Biochemist: The target is a Helicobacter methylated-DNA--protein-cysteine methyltransferase: MKSNSSQSHWTTYQSPLGILFLEFKNGYLTQLCFQDKSAFYKEFLPHPHCCSSTPQYNALTQTLLWLESYFQGQIPSFLPPLLLGGSRFEKEVWEILLDIPYGKTMSYGQIAKHIAQSREIPKMSAQAVGMAASRNKIAIIIPCHRVIGKDGNLRGYAGGLDKKIELLKLEGILR

The starting minibinder is: SKRLEKIPKRYLKRYEKMQKELQKILEKIEKSGEDSPEGKEDQKNAYKMFENMALIIKRLAKELRKELRQ

Modelled complex:
């Protein structure tokens, strides 16, 4: 007999850039990522649970409204309820990412400097910042695509560089 | 509004049925093997179901946005 329904539920969203996987736990969005067709069976299909009707409706509804606005080229005026799952350092980086305004960018070095100042230490590794940014579980809403090299180099993106380019074009950062 | 609460329920019932059908496809893949001709065909069918499920949620999102604009 299967136990009671899990607190972890998933759904999908068709974006102009491909299908997004959405995961919710305890009324919070916990994961948003592009679903790679080539890895679909290995990465996605171990998550068999569906969204429950409560308390998931609020998080689901706000996430869907956020995505609809964003992909229409609008700046969403709210955040859906997010739950950040990671190390203390990772969450520190992701909170800085959340503050990068739509249509603006920061470099890895700028973020590292911000953390060093906030901790009152001489330096923070830009490479460590890059590693933390790459582990972002909530793509787009936590805007790791807005982090680029100071020379304009896009470096990488967990969903693939093509997705990063398209997001930056949507926001008017790239032509 | 009260419609915003009812709209997700209808779509998610339909979505849940599709998730159950996807699970059946997964079970077939496990039985036949990922690398068999049957397993590879079922992987294509699983992805097609996944695409259709994404379209259901897109319709939900559009209806929610339409409801908020009134």
């Amino acid at each position: 007999m299967k136990s009671n329904s899990s607190q972890s539920h998933w759904t999908t969203y068709q974006s102009p850039l491909g299908i997004l996987f959405l995961e919710f736990k305890n009324g919070y969005l916990t994961q948003l990522c592009f679903q790679d067709k080539s890895a679909f069976y290995k990465e996605f299909l171990p998550h068999p649970h569906c969204c429950s009707s409560t308390p998931q409706y609020n998080a689901l509804t706000q996430t869907l409204l956020w995505l609809e606005s964003y992909f229409q080229g609008q700046i969403p005026s709210f955040l859906p309820p997010l739950l950040l799952g990671g190390s203390r350092f990772e969450k520190e980086v992701w909170e800085i990412l959340l503050d990068i305004p739509y249509g603006k960018t920061m470099s890895y070095g700028q973020i590292a400097k911000h953390i060093a100042q906030s901790r009152e230490i001489p330096k923070m590794s830009a490479q460590a910042v890059g590693m933390a940014a790459s582990r972002n579980k909530i793509a787009i809403i936590i805007p790791c695509h807005r982090v680029i090299g100071k020379d304009g180099n896009l470096r990488g993106y967990a969903g693939g560089l093509d997705k990063k380019i398209e997001l930056l074009k949507l926001e008017g950062i790239l032509r | 509004s009260k419609r915003l609460e009812k709209i997700p329920k209808r779509y998610l019932k339909r979505y849940e049925k599709m998730q159950k059908e996807l699970q059946k496809i997964l079970e077939k893949i496990e039985k036949s093997g990922e690398d068999s001709p049957e397993g590879k065909e079922d992987q294509k069918n699983a992805y097609k179901m996944f695409e259709n499920m994404a379209l259901i949620i897109k319709r939900l999102a559009k209806e929610l946005r339409k409801e908020l604009r009134q």

Where do they meet?

Structural biologist: The binder's two helices cover the target's W10–Q14 strand and I19, flanked by a helix carrying Y57, L64 and E68 and an aromatic patch around F40. All structures and binding effects here are computed, not measured.

Biochemist: I'm tempted to drop the binder variant with A61E and L64A. Would I miss a better binder?

Structural biologist: No, predicted binding collapses. Binder A61 sits against target L64 and E68, and binder L64 against T61, L64 and L65. The variant has no reliable pose, but glutamate might repel E68, while alanine would give up hydrophobic contact.

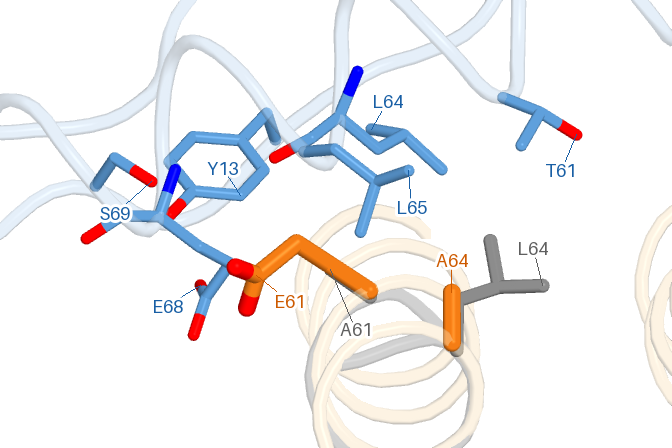
A61E and L64A laid onto the earlier pose near target L64, L65 and E68, with old side chains gray, new ones orange and target residues blue. Only one of the repeated predictions is pictured each time, with dashes for its possible hydrogen bonds; only those that persist from model to model count as bonds in the text.

Biochemist: Does binding rise with E16R and E34D?

Structural biologist: No, it's predicted to fall. In the first helix, arginine swaps contact with target C50 for a hydrogen bond to S52. In the binder's loop, the shorter aspartate loses the salt bridge to target K42, a plausible cost.

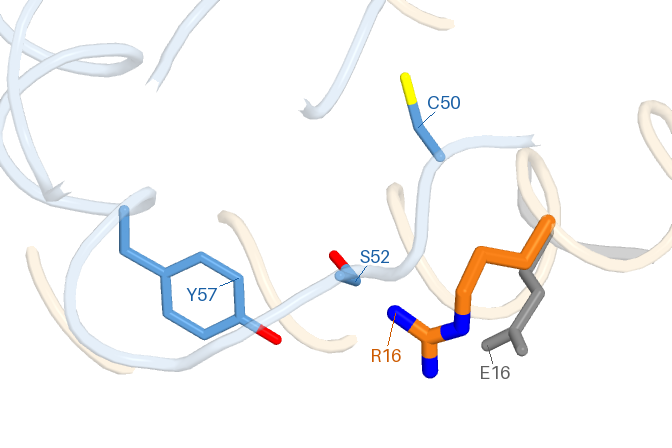
E16R near target C50, S52 and Y57.

Biochemist: With E16I and L60Q, does it hold on as well?

Structural biologist: No, far less well in the prediction, with no dependable pose. Binder E16 normally touches target C50, and L60 rests on target L64. Polar glutamine may suit that greasy contact poorly, though either change could be responsible.

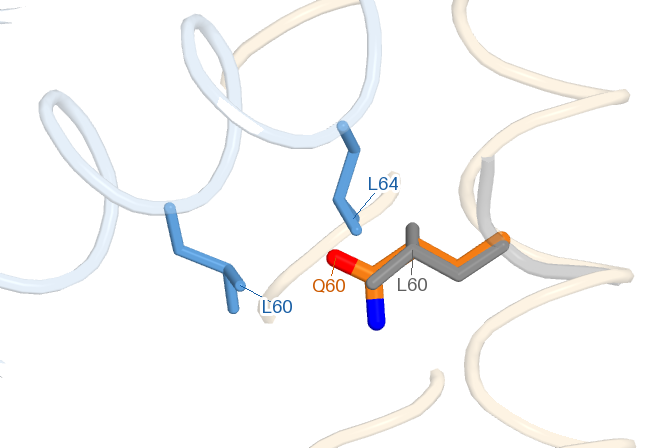
L60Q near target L60 and L64.

Biochemist: Would skipping L12M with F50W cost me a better binder?

Structural biologist: No, expected binding is about the same. Methionine keeps leucine's contacts with target Y57 and L60. Tryptophan keeps phenylalanine's target neighbors, including W10, I19 and F40, and adds F21. There seems to be room for a larger ring, but the starting design stays the best so far.

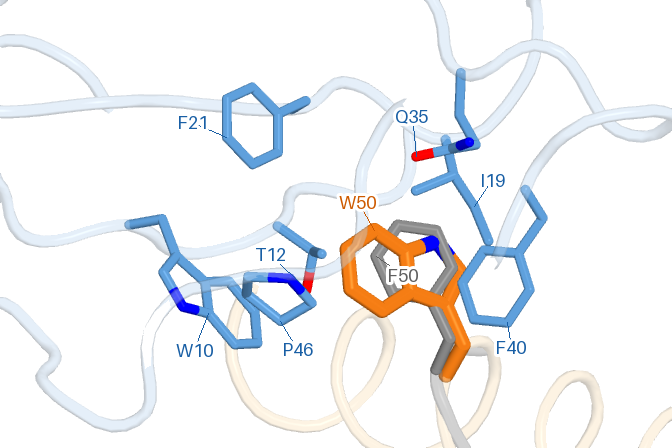
F50W among target W10, I19, F21 and F40.

Biochemist: Do A54V and L60M raise binding?

Structural biologist: No, predicted binding plunges and the pose becomes uncertain. Binder A54 lies against target Q14 and I19, with a backbone hydrogen bond to T12, so branched valine may crowd the strand. Methionine's effect beside target L64 can't be separated from that.

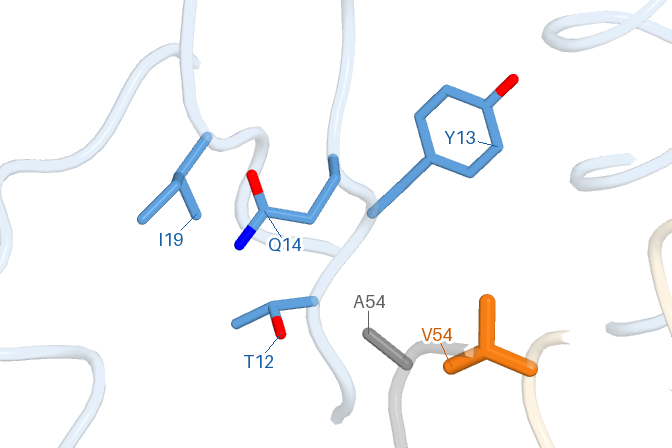
A54V near target T12, Y13, Q14 and I19.

Biochemist: Does the variant with A61L and R65Y keep its grip?

Structural biologist: No, its modelled grip is far weaker, with no trustworthy pose. Binder R65 normally touches target Q72 and hydrogen-bonds to Q74, which rigid tyrosine may not manage. Both variants enlarging A61 fare badly, suggesting tight space, though each includes another change.

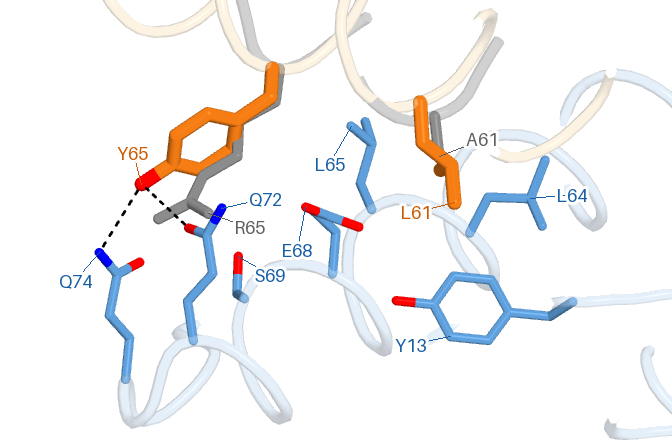
A61L and R65Y near target L64, E68, Q72 and Q74.

Biochemist: Suppose I drop L12F with I57L. Am I losing an improvement?

Structural biologist: No, predicted binding is roughly unchanged. Phenylalanine still meets target Y57 and L60, while leucine keeps target L64 and trades T12 for T11 and L60. The pose shifts, and binder Q19 gains hydrogen bonds as Y15 loses one, so the effects may cancel.

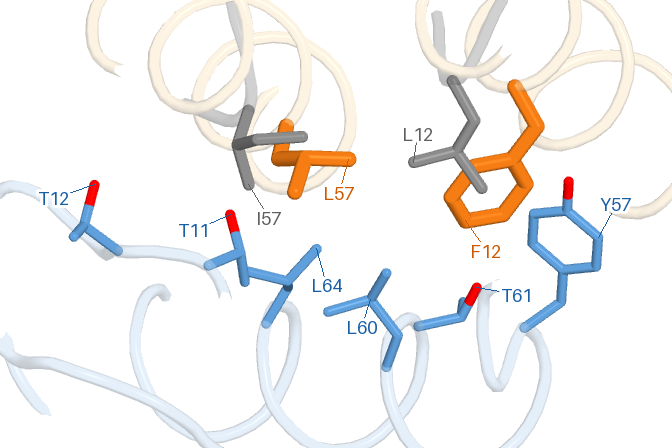
L12F and I57L near target T11, Y57, L60 and L64.

Biochemist: Does binding go up with E16K and L68M?

Structural biologist: No, the prediction goes down. Lysine only grazes the target's C50–S52 stretch, where glutamate rests on C50. Methionine retains leucine's contact with target L65, but binder L12 loses target L60. Looser packing along the first helix may contribute.

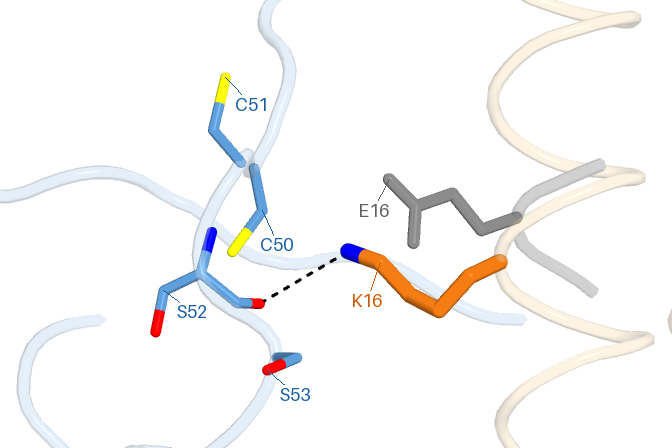
E16K near target C50, C51 and S52.

Biochemist: Does it hold as well with L4M and I57M?

Structural biologist: Yes, and even better by prediction, making this the best design so far. M4 brushes target L65, where leucine has no lasting contact. M57 keeps isoleucine's contacts with target T12 and L64, and binder A54 gains Y13. Flexible methionine may fit better between strand and helix, though neither change is tested alone.

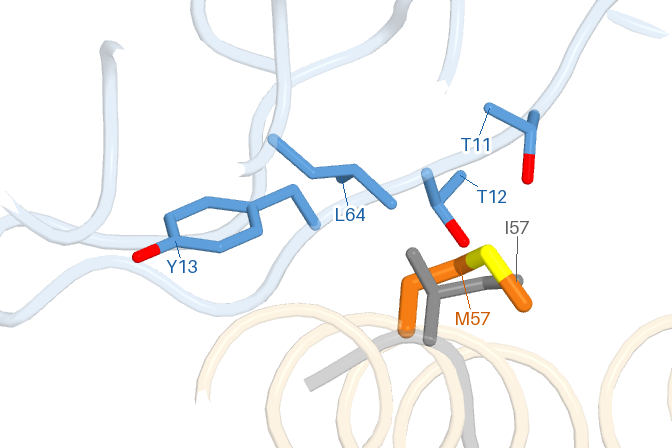
I57M near target T12, Y13 and L64.

Biochemist: On that background, can I leave out Q43I with R69A without missing anything?

Structural biologist: No, keep it: predicted binding improves, so both carry forward. Glutamine at 43 touches target Y41, and isoleucine adds L45, plausibly a better match for those hydrophobic side chains. Alanine gives up only arginine's glancing contact with target Q74.

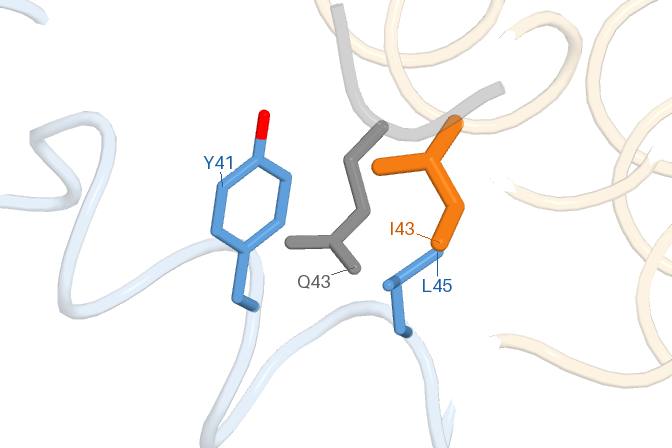
Q43I beside target Y41 and L45.

Biochemist: Is binding higher after Y15L and F50L?

Structural biologist: No, it's computed to be far lower, and no pose is convincing. Leucine can't supply binder Y15's side-chain hydrogen bonding to target T11 and T12. It also offers less surface than F50 to target W10, I19, F40 and F44. Either loss could matter.

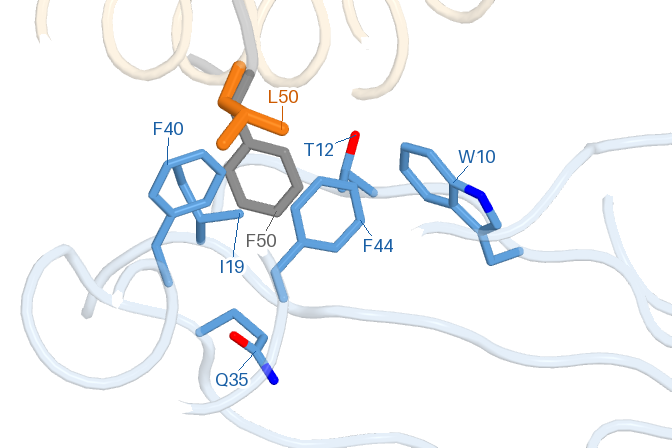
F50L laid onto the earlier pose among target W10, I19, F40 and F44.

Biochemist: Does the variant with Y47A and E51Q hold on equally well?

Structural biologist: No, it's expected to hold less well. Binder Y47 touches target K37 and F40 and hydrogen-bonds to the K37 backbone; alanine keeps only F40. Glutamine at 51 preserves glutamate's contact with target I19, so the missing ring is the likelier cause.

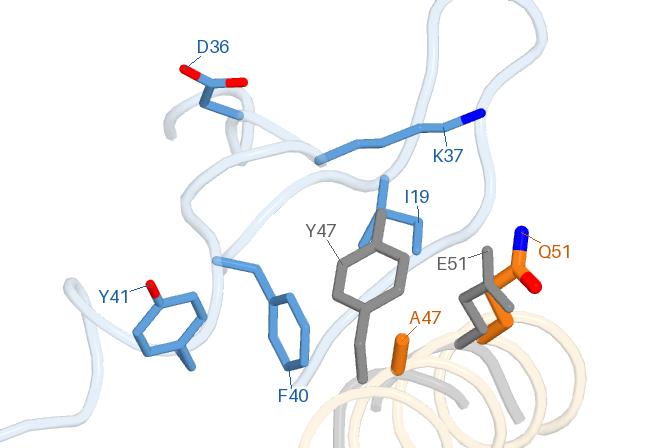
Y47A and E51Q near target I19, K37 and F40.

Biochemist: I'm inclined to drop P8T with Y47W. Would I miss a better binder?

Structural biologist: Yes, predicted binding improves, and this becomes the best design so far. Threonine keeps proline's contacts with target Y57 and T61. Tryptophan loses tyrosine's hydrogen bond but spreads beyond target K37 and F40 to I19, Q35 and D36. That broader coverage may explain the gain, though P8T could contribute.

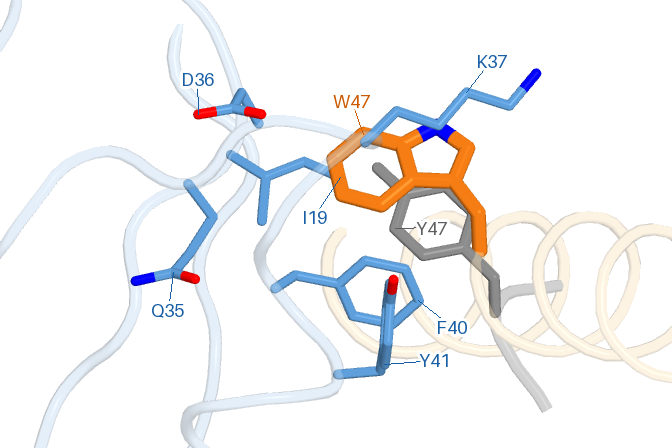
Y47W among target I19, Q35, D36, K37 and F40.

Biochemist: Does adding E16N and Q23M increase binding?

Structural biologist: No, modelled binding decreases. Binder E16 has no stable contact by now, and asparagine just skims target C50. Methionine trades glutamine's contact with target P48 for faint ones with F44 and H49. Binder K9 and L12 also lose target Y57, suggesting a less well seated first helix.

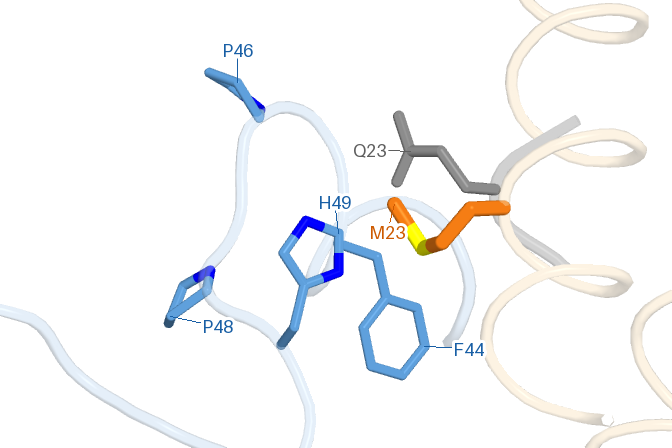
Q23M near target F44, P48 and H49.

Biochemist: And with F50M and R65K, is the hold as good?

Structural biologist: Yes, about as good in the prediction, so neither carries forward. Methionine keeps phenylalanine's contacts with target T12, I19, F40 and F44, losing Q35. Lysine loses arginine's contact with target E68 but hydrogen-bonds to both Q72 and Q74. Position 50 apparently doesn't require a ring.

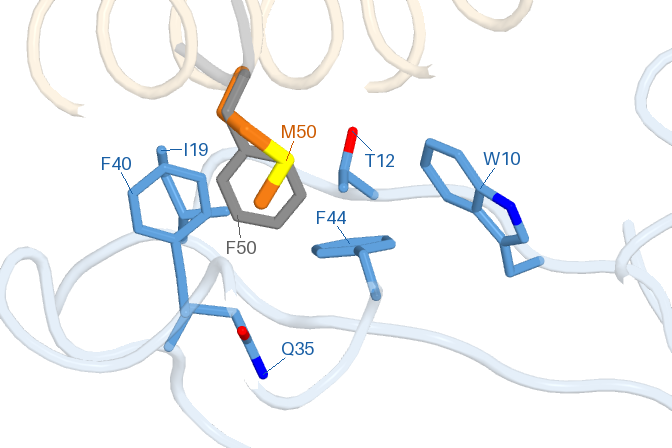
F50M among target T12, I19, F40 and F44.

Biochemist: Which design is best overall?

Structural biologist: The one carrying L4M, P8T, Q43I, Y47W, I57M and R69A. It has a confidently modelled interface and is predicted to bind far better than the start: SKRMEKITKRYLKRYEKMQKELQKILEKIEKSGEDSPEGKEDIKNAWKMFENMALIMKRLAKELRKELAQ

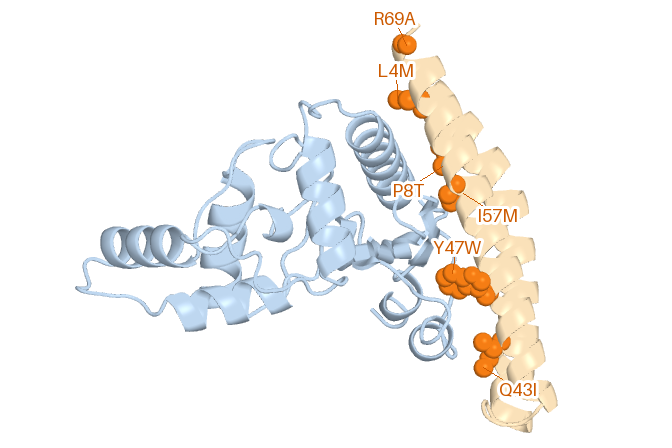
The final complex, with the target pale blue, the binder pale orange and side chains differing from the start as orange spheres.

Biochemist: So what does this target want?

Structural biologist: Since changes come in pairs, individual preferences are inferences. The predictions favor broad hydrophobic coverage around target I19, F40 and Y41, using binder W47, I43 and phenylalanine, tryptophan or methionine at 50. Against the target's strand and neighboring helix, they favor binder M57, small A54 and A61, leucines at 60 and 64, and a sizable hydrophobic residue at 12.

They also favor keeping the binder's polar contacts: Y15 with target T12, E34 with K42, and arginine or lysine at 65 with Q74. Avoid enlarging binder positions 54 and 61 or stripping the rings from 15 and 47. Leave binder E16 too, since every variant replacing it is predicted to bind worse, although its contacts don't explain why.